The target was a DNA-binding MarR family transcriptional regulator from Sphingomonadales.

Target sequence: MREEEVRRGIEFLFFAHASLWRAIDARLAEKELGRAHYRALYFIARQPGLTISDLLALLGITKQSLGRVVKELEAREYLTTRPGNRDRRAKELRLTDAGRAAEREIFAALRDTMSRAYTHAGQQAVTGFWQVSEALVPPRERRRIAGLGKDAG

Starting minibinder sequence: GIEDIPLTASQLEKVMKEHFRLNNIKEDDKDYKKFMKLVKNATTKEETQKVFKDFLKDFGDPMMDFLVWKAQQ

Backbone model:
Amino acid sequence: MREEEVRRGIEFLFFAHASLWRAIDARLAEKELGRAHYRALYFIARQPGLTISDLLALLGITKQSLGRVVKELEAREYLTTRPGNRDRRAKELRLTDAGRAAEREIFAALRDTMSRAYTHAGQQAVTGFWQVSEALVPPRERRRIAGLGKDAG
Amino acid sequence: GIEDIPLTASQLEKVMKEHFRLNNIKEDDKDYKKFMKLVKNATTKEETQKVFKDFLKDFGDPMMDFLVWKAQQ
């Protein structure tokens, strides 16, 4: 494989990721939320019952930052916590109806951005995108992705 | 990692401000005030690097890679 083709792939991945997340910033500002708040809402919506430790691993942010995010989302009544059935010390997170509605409103920007890209590229390219992306993701994260959405609805 | 990337005080201020803005941390926030004061008072590369390491200890986030890259442009 030519070096230029490898470099181009790396560059597209870098800029596409940045561009995708910028798509939600206006909706976040309207709700007085940040990107870390939305990423928390996203994963809790995808997998209700996630613990704080699970969410730390998914987001890769500091415990201090996640503590701030969770407290602010609780104050807005977007999520609730409860002791875990298996480990009562491991608080589980769930979205309220208001939290689910907020997540959907912000998600609409990501959906529109991704849908336009998929429509432009066509199904064969989308399948290729998923294959290349999966090959870049370590096995632990692949298993985590496979588990998302199973309990969401 | 990212903590080893040499930033000027001006570049670090840009990174921290943008991170705060993108996460809805306002100028009246105690952490915002703290880090703006720390970077303003940093006069050496060593002092600036220390502010950056302290910032990452409190606010490290994988999405910050793009902010650091942009600040260097």

Every structure and binding outcome described here was computed rather than measured.

The first round applied L56I/D61F to the starting design, which served as the incumbent. Binder L56, in helix 3, grazed target T62, while the loop residue D61 formed a salt bridge with target R39 and lay against I61. Predicted binding moved sharply downward, and the incumbent stayed. The variant had no reliable placement on the target. Losing the charge that paired with R39 may have contributed, though the two mutations could not be judged separately.

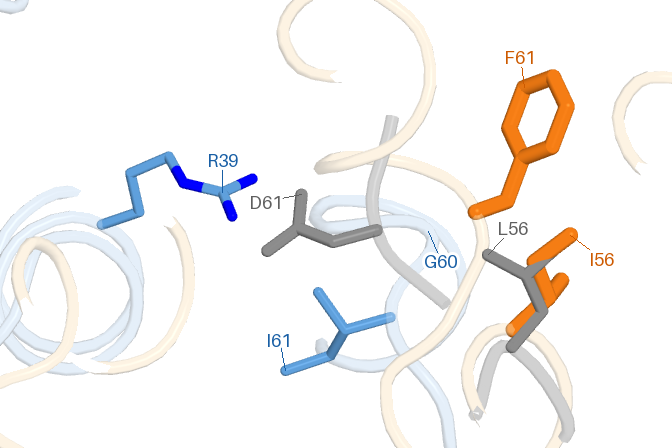
L56I/D61F laid onto the earlier design's pose near target R39, G60 and I61, with old side chains gray, new ones orange and target residues blue. The close-ups each come from a single predicted structure, whose polar contacts are dashed; a bond that most other predictions lack is treated as absent in the text.

In N24L/D58E, the binder's loop residue N24 had hydrogen-bonded to the backbone of target E32 and rested on E32 and L33. D58, in helix 3, had made backbone hydrogen bonds with target T62 and S65 and touched Q64. The pair was flagged for a predicted affinity loss and dropped. L24 extended its packing to G34 but could not supply the hydrogen bond, and E58 kept only the link to T62. Extra nonpolar contact apparently did not repay the lost polar ones.

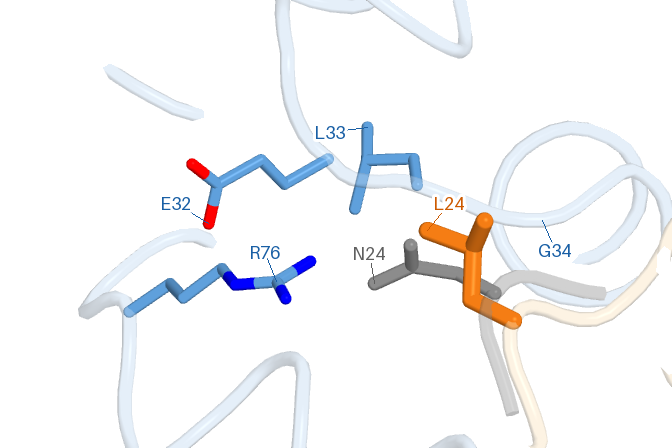
N24L beside target E32, L33, G34 and R76.

L22E/I25E replaced binder L22, in helix 1, which lay against target R35 and shared a backbone hydrogen bond with it, and the loop residue I25, which lay against target R68. Modelled binding worsened greatly, and the pair was discarded. No dependable complex emerged. Glutamate might seem a natural partner for arginine, but these positions may rely on packing against the hydrocarbon part of its side chain.

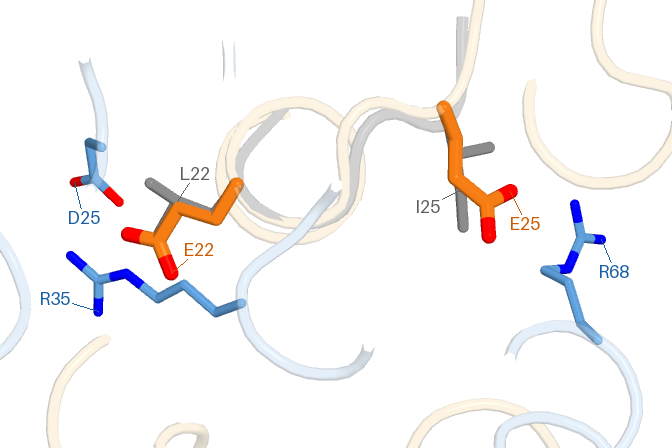
L22E/I25E laid onto the earlier design's pose near target D25, R35 and R68.

L56F/F59W enlarged two helix 3 residues at the edge of the contact: L56 brushed target T62, and F59 brushed T62, S65 and R68. Should the binder carry both, the prediction ran, its affinity would fall steeply, so neither was kept. W59 settled against R68 and F56 still only skimmed T62, but binder G60 lost its backbone hydrogen bond to T62. The added bulk may have displaced the adjoining loop.

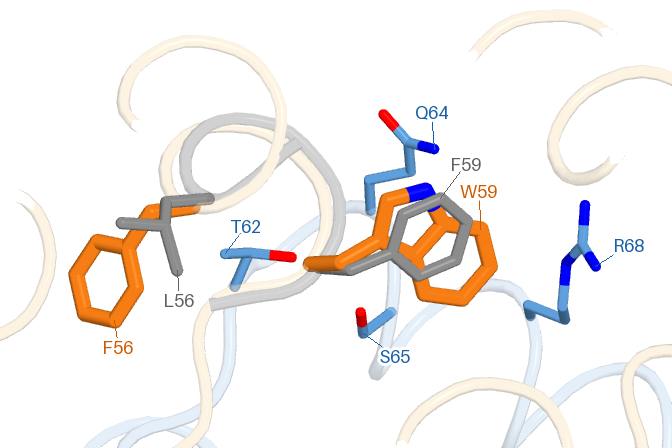
L56F/F59W with target T62, Q64, S65 and R68.

N24S/F59G shortened the binder residue bonded to target E32 and removed the ring that skirted T62, S65 and R68. The predicted direction was far downward, leaving the incumbent in place. The binding arrangement was uncertain. Serine may be too short to reach the E32 backbone, and glycine tends to destabilize a helix.

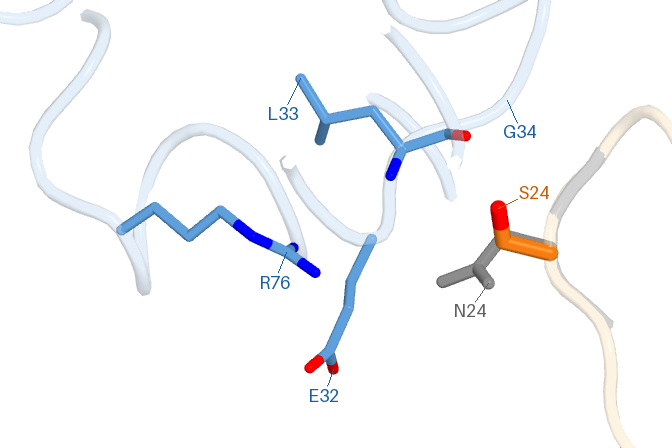
N24S laid onto the earlier design's pose near target E32, L33, G34 and R76.

N24Y/P62Q changed the same asparagine along with the binder's loop residue P62, which sat against target L59 and G60. The flag was for a large predicted loss of affinity, and the variant was set aside. It could not be positioned with confidence. Proline restricts the backbone, so its replacement could have loosened the loop leading into helix 4.

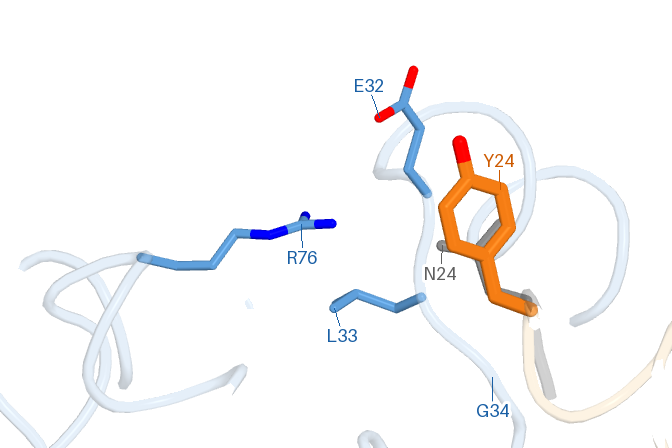
N24Y with target E32, L33, G34 and R76.

F59T/W69L altered the lightly engaged F59 and binder W69, in helix 4, which rested on target F14 and F15. Computed binding became much worse, and the incumbent remained. No trustworthy pose was found. Leucine offers less surface than tryptophan to a pair of phenylalanines, and threonine suits helices poorly, so either mutation could have been costly.

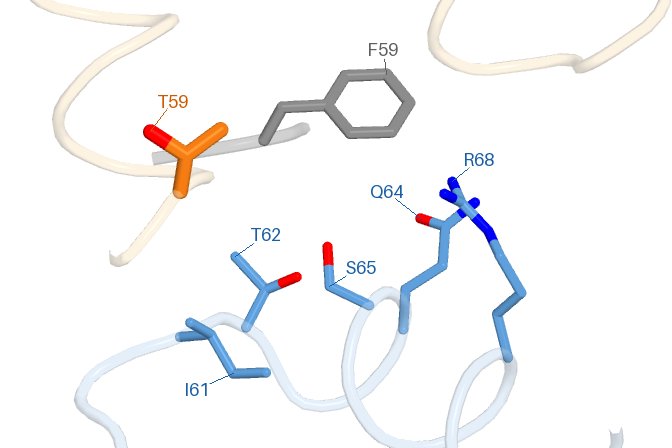
F59T near target I61, T62, Q64, S65 and R68.

I25V/L56F trimmed the binder side chain lying on target R68 and enlarged the one grazing T62. With both, affinity was expected to fall a long way, and they were rejected. The model gave no clear docking, and the original contacts did little to explain so large an effect.

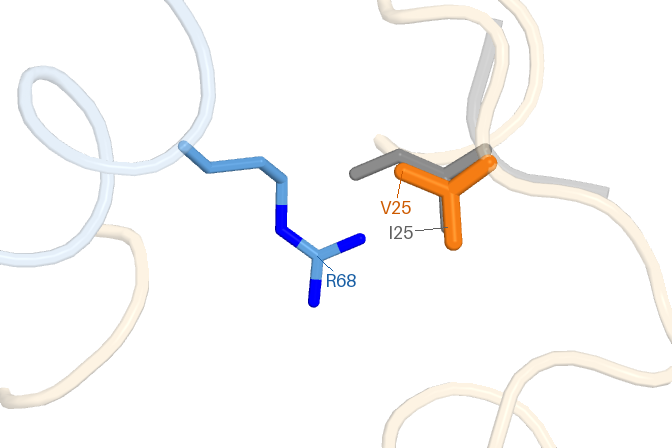
I25V beside target R68.

L56Y/P62F put aromatic rings in place of the leucine near target T62 and the proline on target L59 and G60. Predicted binding again went steeply down, and the starting design stood. The complex was unresolved. Every variant altering L56 had fared badly despite its scant contact, hinting at a role in the binder's own fold, although it never changed alone.

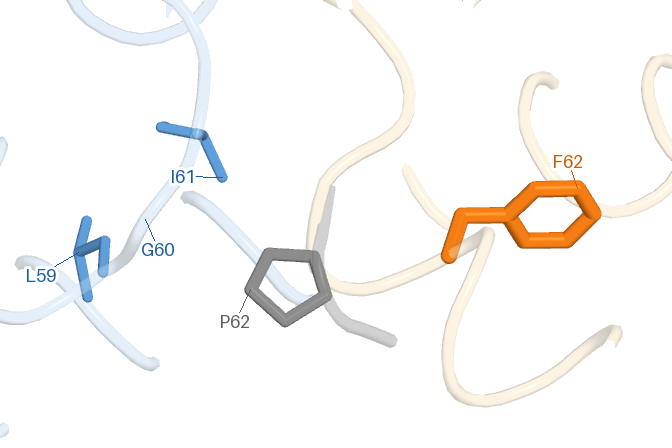
P62F laid onto the earlier design's pose near target L59, G60 and I61.

M63D/F66N made two helix 4 residues polar. Binder M63 had packed against target W21, R35 and R39, and F66 against target F14 and A18. The pair was flagged for a predicted affinity gain and became the incumbent. D63 formed salt bridges with R35 and R39 and a hydrogen bond with target H17, while N66 stayed on F14 and A18. Binder G60 gave up its bond to T62, and D61 its bridge to R39. A carboxylate between the arginines plausibly outweighed those losses, though N66 may have shared the credit.

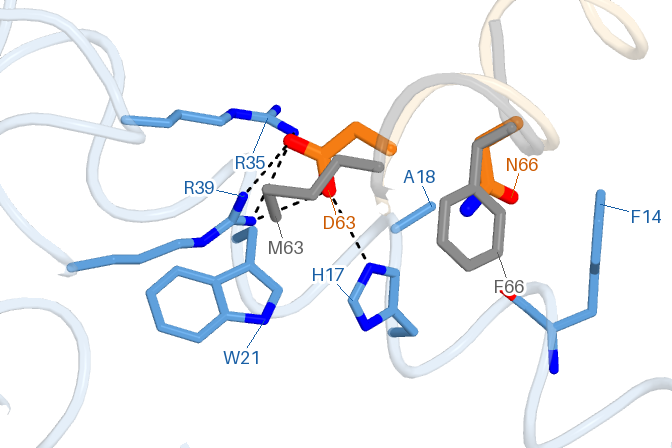
M63D/F66N among target F14, H17, A18, W21, R35 and R39.

L22Y/K57L changed the leucine on target R35 and a helix 3 lysine that just reached target T62. Modelled binding worsened, so the M63D/F66N design stayed. Both new residues reproduced the old contacts. Elsewhere, binder P62 gained packing on target L59 and N66 lost it on A18, small shifts that did not clearly account for the decline.

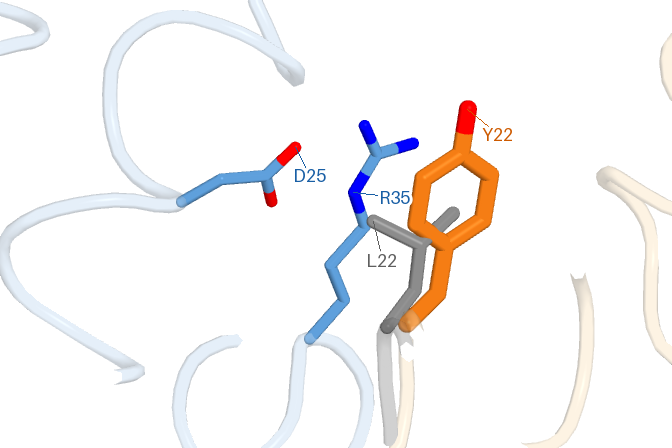
L22Y with target D25 and R35.

N24Y/D61Y replaced the asparagine bonded to the target E32 backbone and an aspartate that now only lay against target I61. A binder carrying both was predicted to lose much affinity, and the variant was dropped. Y24 still touched E32 and L33 and hydrogen-bonded to E32, though no longer to its backbone. Y61 spread over target R35, A36, R39 and I61 and bonded to R39, while binder P62 left target G60. The ring may have crowded the arginines serving D63; a broader contact was not a better one.

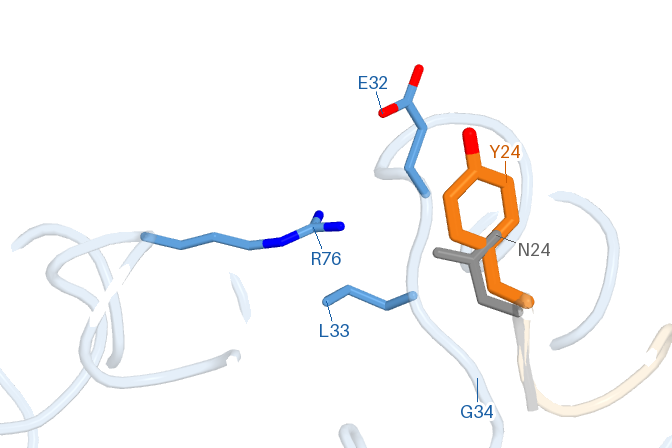
N24Y alongside target E32, L33, G34 and R76.

F35Y/D65P involved binder F35, in helix 2, which had no consistent contact with the target, and D65, in helix 4, which grazed target F14. The predicted direction was upward, and this design took over as incumbent. Neither new residue added a contact, but binder D63 now also packed on target R35, and D61 slipped off I61. Proline near the start of helix 4 might have steadied its register, although the contacts left the gain largely unexplained.

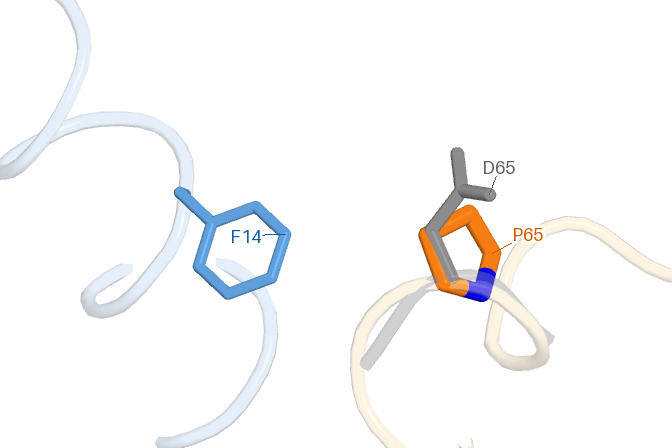
D65P near target F14.

N23L/D58G removed a helix 1 asparagine that hydrogen-bonded to the backbone of target A36, and the aspartate engaging target T62, Q64 and S65. A large predicted affinity loss was flagged, and the incumbent held. L23 lay against S65, and G58 kept only the backbone bond to T62. Binder D61 regained target I61, but N24 lost its packing on E32, D63 lost its hold on R35, and binder R21 came close to that same arginine. An attractive charge pair had seemingly been exchanged for a repulsive one.

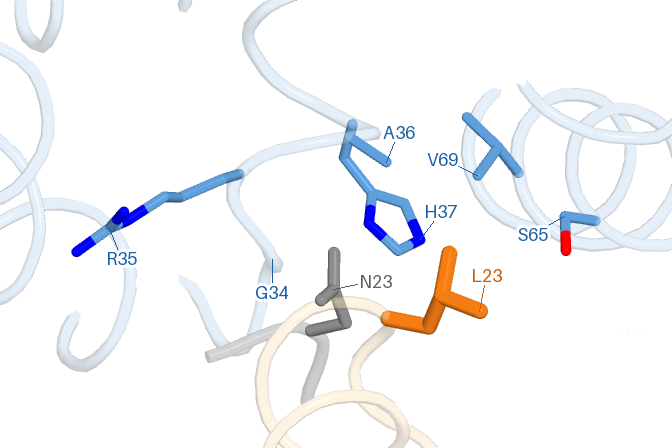
N23L with target G34, R35, A36, H37, S65 and V69.

F59Y/D63G changed the ring skirting target T62, Q64, S65 and R68, and the aspartate bound to target H17, R35 and R39. Computed binding worsened markedly, and neither mutation was retained. Y59 gained a hydrogen bond to R68, but G63 made no lasting contact and binder N66 left target A18. Loss of the D63 network was the likeliest cause, though other variants at position 59 had also done poorly.

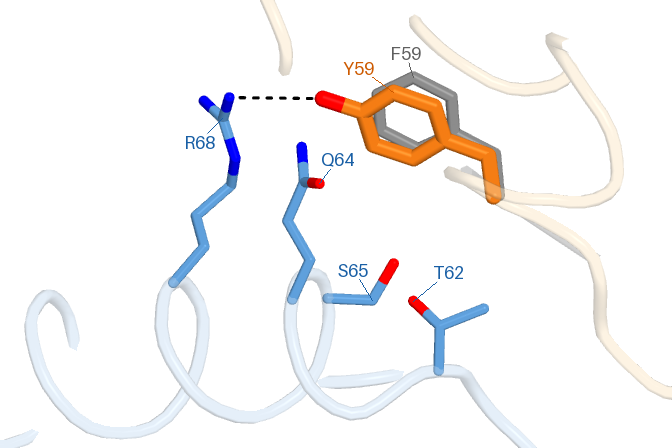
F59Y with target T62, Q64, S65 and R68.

L22F/D31Y replaced the leucine on target R35 and binder D31, in helix 2, which formed a salt bridge with target R68. Should the binder carry them, its affinity was expected to fall, and they were not adopted. F22 kept its R35 contacts and reached target D25, while Y31 rested on Q64 with no bridge to R68. Binder D61 regained target I61, but P62 and D63 lost packing on G60 and R35, respectively. The missing charge pair probably mattered more than the added ring contacts.

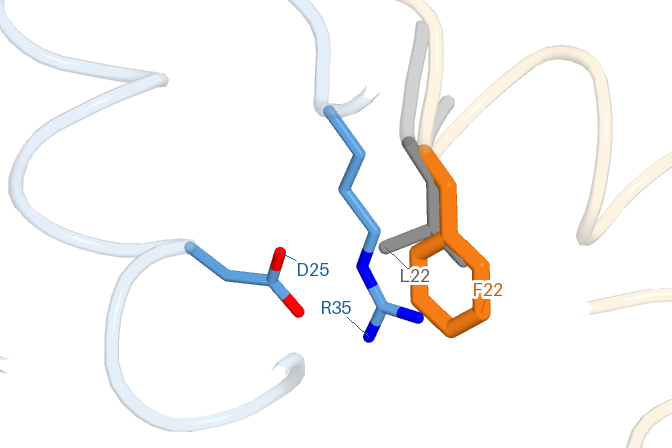
L22F beside target D25 and R35.

D61Y/N66I altered a loop residue by then only brushing target G60 and I61, and the asparagine that sat on target F14 and A18 and hydrogen-bonded to the F14 backbone. Predicted binding turned sharply downward, and the incumbent was kept. No credible pose resulted. Isoleucine cannot make that side-chain bond, but phenylalanine had been tolerated there, so suspicion also fell on position 61, where every variant with a ring had fared badly.

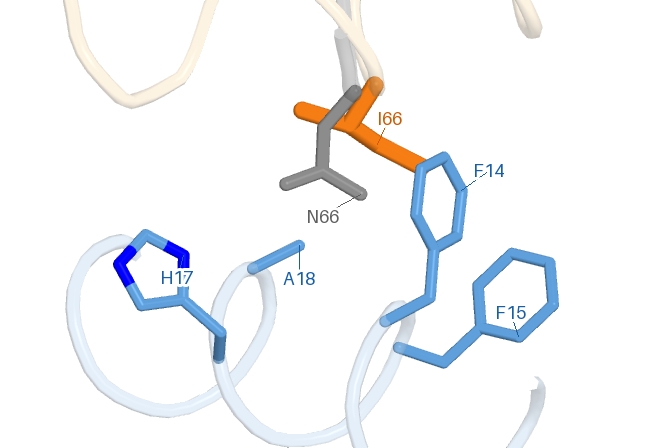
N66I near target F14, F15, H17 and A18.

P6Q/N23A changed a binder loop proline with no regular target contact and the asparagine bonded to the target A36 backbone. The flag was for a predicted affinity gain, and the variant became the incumbent. Q6 likewise made no steady contact, A23 lightly touched target G34 and H37, and binder D61 returned to I61. The A36 bond was evidently dispensable. Small, helix-favoring alanine may fit here better than asparagine or leucine, but its effect was not separated from that of P6Q.

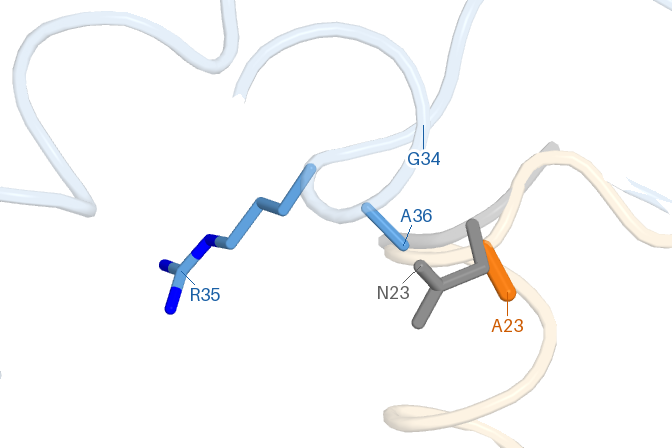
N23A with target G34, R35 and A36.

This design, carrying P6Q/N23A/F35Y/M63D/D65P/F66N, was the best overall, with a confidently modelled interface and far better predicted binding than the start.

Final sequence: GIEDIQLTASQLEKVMKEHFRLANIKEDDKDYKKYMKLVKNATTKEETQKVFKDFLKDFGDPDMPNLVWKAQQ

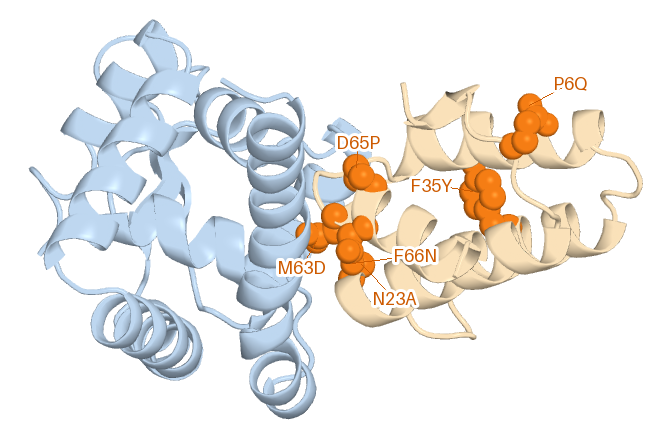
The final complex, with the target pale blue, the binder pale orange and side chains that differ from the start as orange spheres.

Since all mutations came in pairs, single-position preferences remain inferences. The predictions favor a binder that meets this target's arginines with well-placed acids: D63 for target R35, R39 and neighboring H17, and D29 and D31 for target R68. They favor aliphatic L22 and I25 along R35 and R68, and W69 on target F14 and F15, with N66 sufficient beside F14 and A18. The target's loops are best met by N24 at the E32 backbone, D58 at T62, and compact D61 and P62 at I61 and G60, with a small residue at binder position 23.

The predictions disfavor rings at binder positions 22, 24, 61 and 62, glutamates at 22 and 25, and disturbance of L56 or F59. They also argue against giving up the D31 or D63 salt bridges in exchange for new contacts nearby.